The nanobody covers a patch of helix and strand on its target, a lactate/malate dehydrogenase N-terminal domain-containing protein from rosids, whose sequence here may represent a single domain. The helical part presents several glutamates among hydrophobic side chains, while the adjoining strand offers a backbone edge for hydrogen bonding. All structures and binding effects described here come from computation and have yet to be tested by experiment.

Target sequence: MCSQEEETKSWKKLINIAVSGAAGMISNHLLFKLAAGEVFGPDQPIALKLLGSERSFQALEGVAMELEDSLFPLLREVSIGIDPYDVFQDVEWALLIGAKP

Starting nanobody sequence: QVQLQESGGGLVQAGGSLRLSCAASERLSSFLLMGWFRQAPGREREFLAQINLRGDRTYYAESVKDRTTISRDNAKNTVYLEMNNLNADDTGIYFCAANKIWTVRPNEEFDYWGQGTQVTVSS

Computed backbone of the complex, before any changes:
């Protein structure tokens, strides 16, 4: 009984997280950890903004739909863009995945 | 700046068909989501259909899905709406819309809009 009141505290403010290279196999695993709250915490709502390309769009659609179907309570929105300026605008975090120095 | 231009409107007989086109000022492949809406006088704008970048995922409003087709031809830089078996309730201004962002949810707000083309269905 008492634990419910501690668990019902208000959510933190939504943060927007841009992810480049999001269609890759390693990125898929990271996206699910983000959605589950394993990176920013169990009370941190997130919106994922996935950067892809014309070539990767179909794969990224599939990942976005899988994320939506998993019904993560912290994941409030998943979107895809192919223009970096649209995807990275006004985000709190940018995760650059799969880029090689 | 993005410009969308609808064409193909006009007067159509009840029971007939419409075929609308929407031409974009930049490559159509820069739009991950394209859609069609309509607005009858005195009514709110109504979603009709949307189509993804590749054209392999479409979504239609339930009220029109049995007689409506959205398609896109990236080589011609054009998106299309075809609707059959028209009736008086189909009268209105038809708008093309586009986004450079795709989301899983249907009924997403659209960032870019055409000026609209009038379709009038007479009996």
């Amino acid at each position: 009984m008492c634990s419910q009141e501690e668990e019902t505290k208000s959510w933190k403010k939504l943060i927007n997280i841009a992810v480049s290279g999001a269609a890759g196999m390693i990125s898929n695993h990271l996206l699910f950890k983000l959605a589950a709250g394993e990176v920013f915490g169990p009370d941190q709502p997130i919106a994922l903004k996935l950067l892809g390309s014309e070539r990767s769009f179909q794969a990224l659609e599939g990942v976005a739909m899988e994320l939506e179907d998993s019904l993560f309570p912290l994941l409030r929105e998943v979107s895809i863009g192919i223009d970096p300026y649209d995807v990275f605008q006004d985000v709190e975090w940018a995760l650059l995945i799969g880029a090689k120095p | 700046q993005v410009q969308l231009q609808e064409s193909g409107g006009g007067l159509v007989q009840a029971g007939g068909s419409l075929r609308l086109s929407c031409a974009a000022s930049e490559r159509l492949s820069s739009f991950l989501l394209m859609g069609w809406f309509r607005q009858a006088p005195g009514r709110e704008r109504e979603f009709l259909a949307q189509i993804n970048l590749r054209g392999d995922r479409t979504y239609y409003a339930e009220s029109v899905k049995d007689r409506t087709t959205i398609s896109r031809d990236n080589a011609k830089n054009t998106v299309y709406l075809e609707m059959n078996n028209l009736n008086a309730d189909d009268t209105g201004i038809y708008f093309c819309a586009a986004n450079k962002i795709w989301t899983v949810r249907p009924n997403e707000e659209f960032d870019y809009w055409g000026q609209g083309t009038q379709v009038t269905v007479s009996s």

Residues are numbered sequentially along each chain, not by an antibody scheme. All three binding loops of the nanobody take part. In CDR1, Arg27 and Ser29 engage target Glu54, and Leu32 lies against target Phe57 and the stretch from Ile80 to Ile82. In CDR2, Asn52 and Leu53 also meet Phe57, while Asn52 and Arg57 bond with target Glu61. In CDR3, Trp102 spans helix and strand, pairing its backbone with that of target Ile80. Each design below adds one nanobody mutation to the best design so far and is compared with it.

Mutating Arg105 to Lys in CDR3 leaves predicted binding essentially unchanged. The arginine has no persistent partner, whereas the lysine forms a salt bridge with target Glu68. An exposed ion pair may gain little over the hydration it replaces, and Arg105 stays.

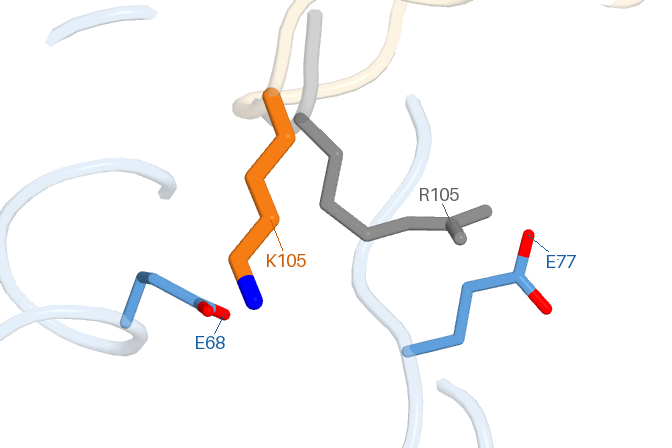
Arg105 to Lys near target Glu68 and Glu77, with the old side chain in gray, the new one in orange and target residues in blue. Throughout, dashed lines are the polar contacts of just the one model drawn; the text goes by what most predictions agree on, which may be fewer bonds.

With Leu53 changed to Ile in CDR2, the nanobody is predicted to bind far worse. Leucine rests against target Glu54 and Phe57, but the isoleucine variant cannot be placed reliably on the target. Since the two residues are isomers, branching next to the backbone is a plausible cause. Leucine is retained.

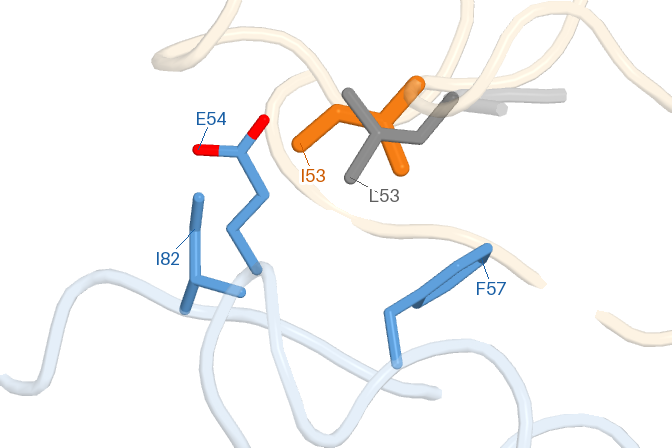
Leu53 to Ile, with target Glu54, Phe57 and Ile82.

Replacing Asn52 with Tyr, also in CDR2, is predicted to destabilize the complex severely. The small amide touches target Phe57 and hydrogen-bonds to Glu61. No dependable binding mode emerges with tyrosine, whose ring may be too large for this space, so the mutation is dropped.

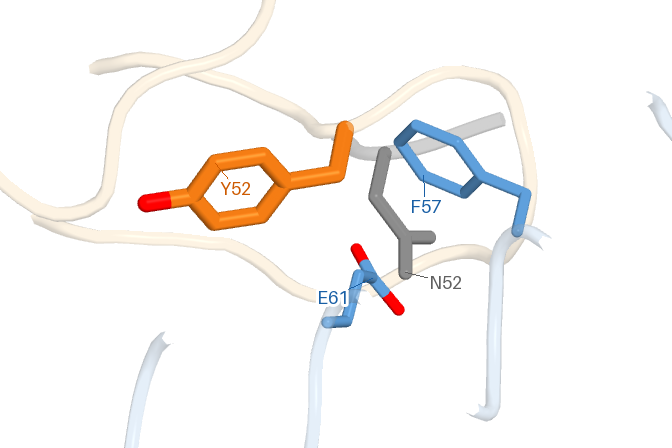
Asn52 to Tyr beside target Phe57 and Glu61.

The mutation of Val104 to Ser in CDR3 is predicted to stabilize the complex. Valine lies against target Ala64, Met65 and Glu68; serine only grazes Glu68, while nanobody Arg57 gains contact with target Glu61. A polar side chain probably suits the neighboring carboxylate better than a hydrophobic one does. This becomes the best design so far.

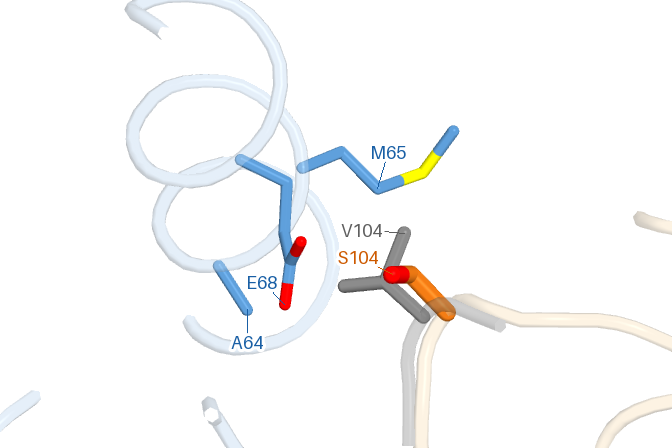
Val104 to Ser, shown with target Ala64, Met65 and Glu68.

Changing Ile101 to Leu in CDR3 makes no appreciable difference to predicted binding. Isoleucine contacts target Ile80, and leucine extends this to Ser79 and Asp86, with nanobody Lys100 also settling against Asp86. The wider contact brings no evident advantage, and Ile101 remains.

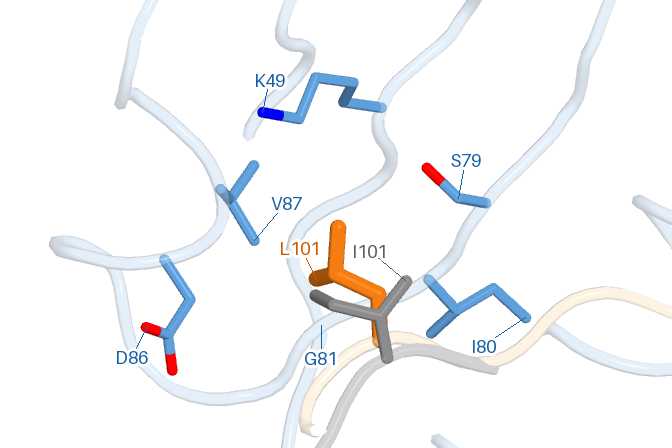
Ile101 to Leu among target Lys49, Ser79, Ile80, Gly81, Asp86 and Val87.

A design carrying Leu53 to Thr is predicted to bind much worse. The shorter side chain scarcely reaches target Phe57, against which leucine sits. Nanobody Ile101 gains contact with target Asp86, but Ser29 loses its hydrogen bond to target Glu54, and Leu32 and Arg57 part from target Ile80 and Met65, respectively. Threonine, like isoleucine, branches next to the backbone, suggesting that this site needs leucine's shape. The mutation is discarded.

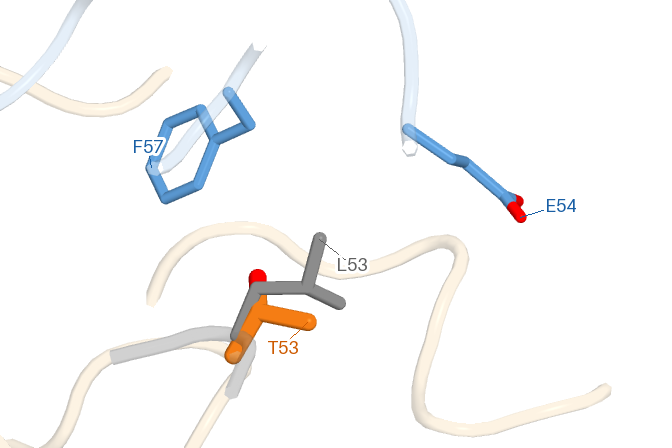
Leu53 to Thr next to target Glu54 and Phe57.

When Lys100 in CDR3 becomes Arg, predicted binding holds steady. Lysine brushes target Ile80, Gly81 and Asp86, whereas arginine leans on Asp86, as does nanobody Ile101 in this variant. Either long, basic side chain seems acceptable here, and lysine is kept.

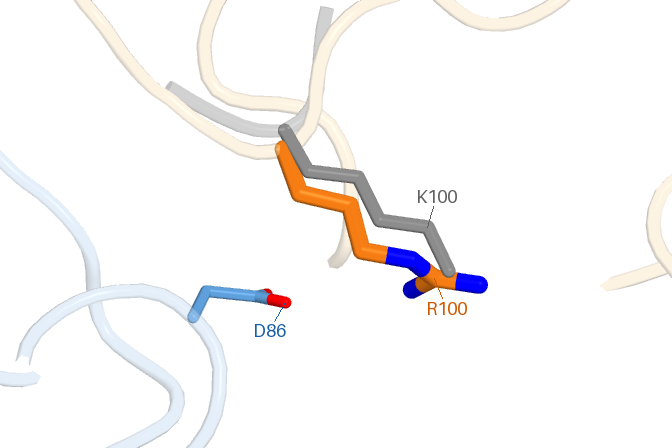
Lys100 to Arg and the nearby target Asp86.

Substituting Met for Ile101 is predicted neither to stabilize nor to destabilize the complex. The flexible methionine reaches beyond target Ile80 to Ser79, Gly81, Asp86 and Val87. As with leucine, touching more of the target does not translate into a better design, and isoleucine stays.

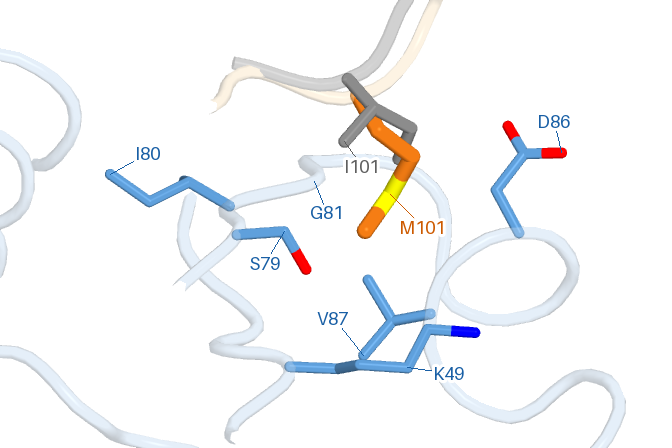
Ile101 to Met, with target Lys49, Ser79, Ile80, Gly81, Asp86 and Val87.

With Ser104 mutated to Arg, the nanobody is predicted to bind about as well as before. Where serine only skims target Glu68, arginine lies along Met65 and Glu68, hydrogen-bonds to the Met65 backbone and forms a salt bridge with Asp69. Nanobody Arg57, however, loses its packing against target Glu61. The position appears to accept polar residues of very different sizes, and serine is retained.

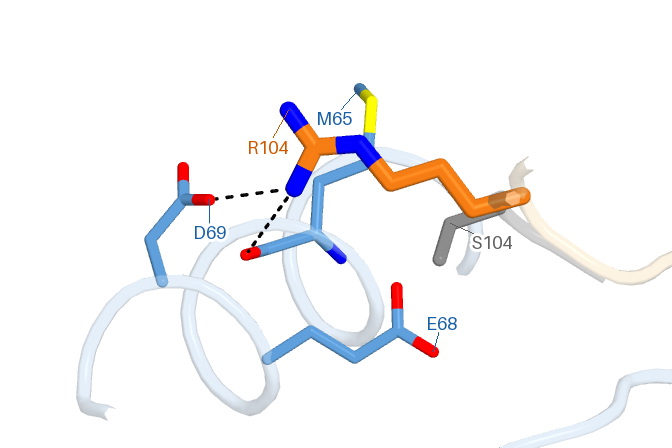
Ser104 to Arg beside target Met65, Glu68 and Asp69.

Shortening Leu32 to Val in CDR1 is predicted to destabilize the complex. Valine keeps the contacts with target Phe57 and Ile82 but loses those with Ile80 and Gly81. Nanobody Ser29 also gives up its hydrogen bond to target Glu54, and nanobody Arg54 no longer lies against Gln58. Valine seems too short to bridge helix and strand, so leucine remains.

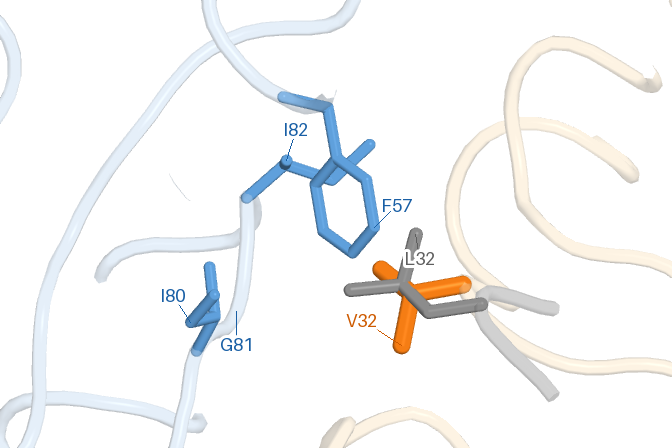
Leu32 to Val, with target Phe57, Ile80, Gly81 and Ile82.

The design in which Lys100 becomes Gly is predicted to bind far worse. Lysine makes only glancing contact with target Ile80, Gly81 and Asp86, yet without it the model finds no trustworthy arrangement of the complex. Because arginine is tolerated, a long side chain may support the CDR3 conformation, which glycine would loosen. Lys100 stays.

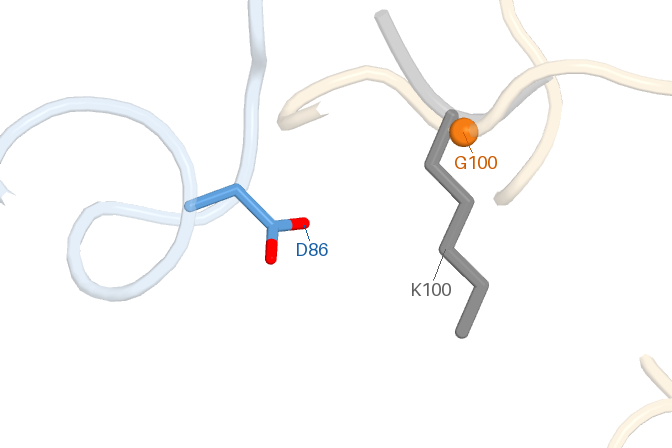
Lys100 to Gly near target Asp86, with the variant superimposed on the earlier design's pose.

Exchanging Leu32 for Tyr gives a design predicted to bind worse. Of leucine's partners, tyrosine retains only target Phe57, and the interface rearranges. Nanobody Leu53 meets target Ile82 and Lys100 forms a salt bridge with target Asp83, but nanobody Glu26 comes close to that same negative charge. The hydrogen bonds from nanobody Ser29, Asn52 and Arg54 to the target are lost. Together with valine, this suggests a site sized for leucine, which is kept.

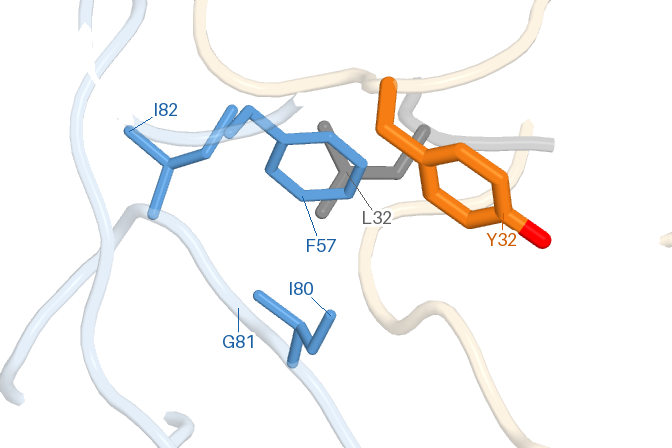
Leu32 to Tyr among target Phe57, Ile80, Gly81 and Ile82.

When Pro106 in CDR3 is replaced by Ile, the nanobody is predicted to bind better. Neither residue makes lasting contact with the target, and nanobody Ile101 even loses its contact with target Ile80, so the contacts do not explain the gain. Removing proline's backbone constraint might let the loop settle more favorably. Ile106 joins Ser104 in the best design so far.

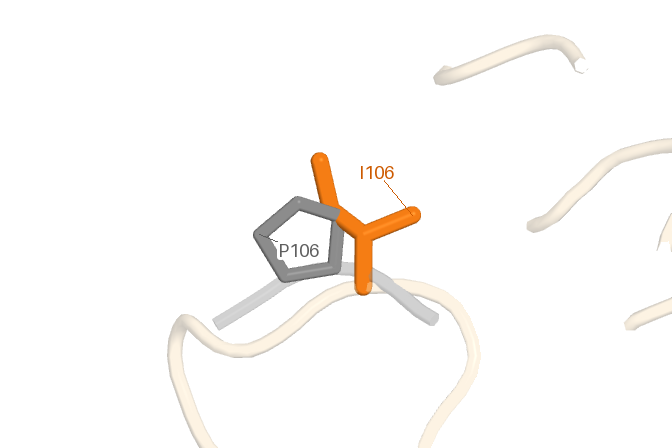
Pro106 to Ile, with no target residue close enough to be drawn.

Mutating Ile101 to Gln is predicted to destabilize the complex greatly. Isoleucine now rests against target Asp86, whereas glutamine only lightly touches Ser79, Ile80 and Asp86. Given that leucine and methionine are tolerated, hydrophobic character appears to matter more here than exact shape. Isoleucine is retained.

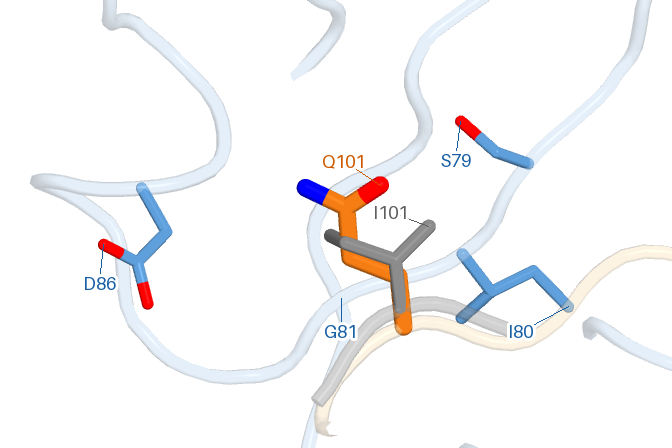
Ile101 to Gln alongside target Ser79, Ile80, Gly81 and Asp86.

The change from Arg54 to Asn in CDR2 is predicted to stabilize the complex. Arginine lies against target Gln58 and hydrogen-bonds to it, while asparagine just grazes Phe57 and Gln58; nanobody Leu53 also loses contact with target Glu54. These losses do not account for the improvement, although a short side chain may cost less to hold in place. Asn54 is carried into the best design so far.

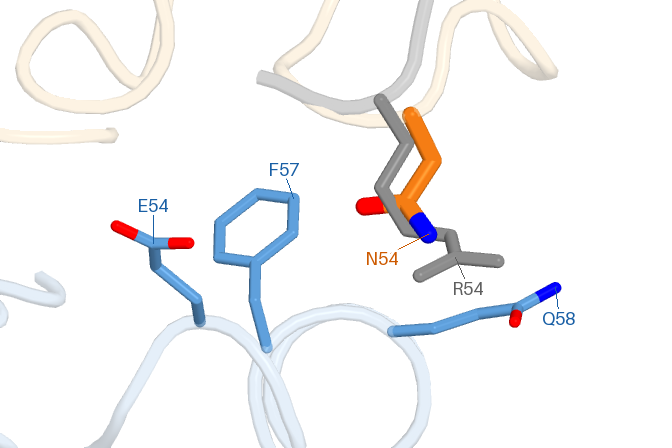
Nanobody Arg54 to Asn, with target Glu54, Phe57 and Gln58.

With Asn52 mutated to Trp, the nanobody is predicted to bind much worse. Asparagine fits against target Phe57 and Glu61 and hydrogen-bonds to the latter, but the tryptophan variant yields no credible docked structure. This echoes tyrosine and strengthens the inference that a bulky ring does not fit. Asn52 stays.

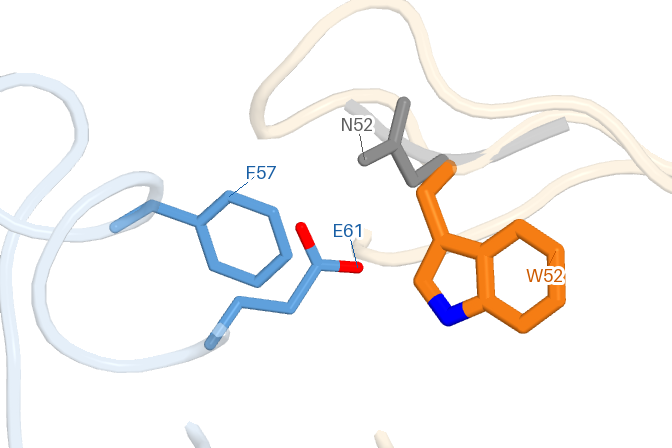
Asn52 to Trp near target Phe57 and Glu61, with the variant overlaid on the earlier design's pose.

Replacing Asn99 with Ala in CDR3 has no clear effect on predicted binding. Neither side chain engages the target consistently, and the amide seems dispensable for the loop as well. The mutation is not adopted.

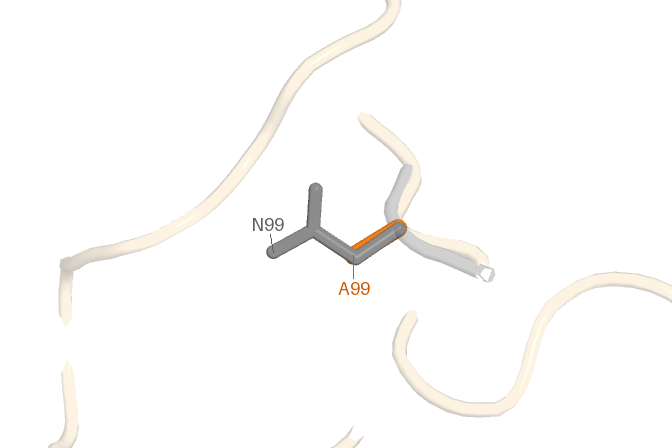
Asn99 to Ala, with no target residue within drawing range.

A design with Arg27 changed to Tyr in CDR1 is predicted to bind much as before. The salt bridge to target Glu54 disappears and tyrosine finds no stable partner, while nanobody Leu53 regains contact with Glu54. Either the ion pair contributes little or the restored contact offsets its loss. Arg27 is kept.

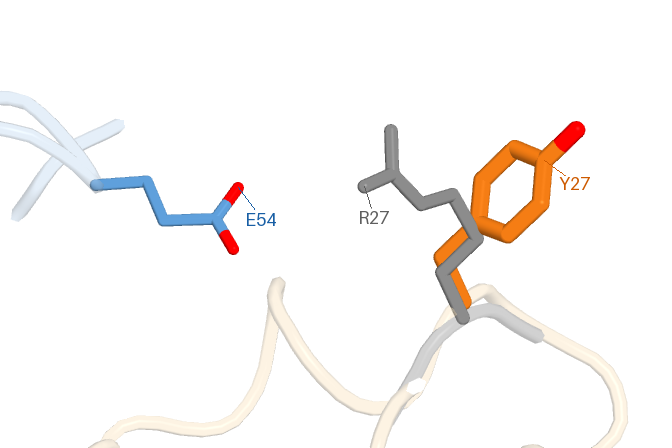
Arg27 to Tyr and target Glu54.

The best design overall combines Val104 to Ser, Pro106 to Ile and Arg54 to Asn, and is predicted to bind far better than the starting nanobody. In its confidently modelled interface, nanobody Ser104 hydrogen-bonds to target Glu68, Asp56 hydrogen-bonds to target Gln58, and Arg105 forms a salt bridge with target Glu77.

Final nanobody sequence: QVQLQESGGGLVQAGGSLRLSCAASERLSSFLLMGWFRQAPGREREFLAQINLNGDRTYYAESVKDRTTISRDNAKNTVYLEMNNLNADDTGIYFCAANKIWTSRINEEFDYWGQGTQVTVSS

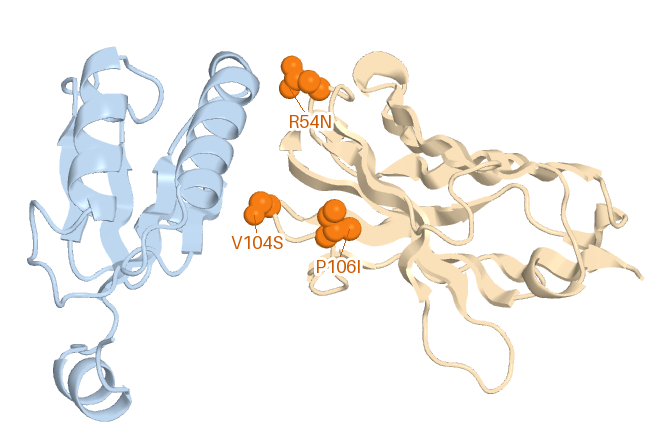
The whole final complex, with the target in pale blue, the nanobody in pale orange and side chains that differ from the start as orange spheres.

The predictions favor a binder that fits closely around target Phe57 and Glu61 and reaches across to the strand at Ile80. Leucine suits nanobody positions 32 and 53, and the small, hydrogen-bonding asparagine suits position 52. Trp102 and Arg57 also carry this interface in the models, though neither is varied. Position 101 favors a hydrophobic side chain, position 100 a long basic one, and position 104 a polar one facing target Glu68. Asparagine is preferred to arginine at nanobody position 54, and isoleucine to proline at 106, for reasons the contacts leave open.

On the same computed evidence, the substitutions to avoid are large aromatics at 52, branching next to the backbone at 53, valine or tyrosine at 32, glycine at 100 and glutamine at 101. Extra contacts or salt bridges at the margins bring no predicted gain by themselves, so preserving the central fit takes priority.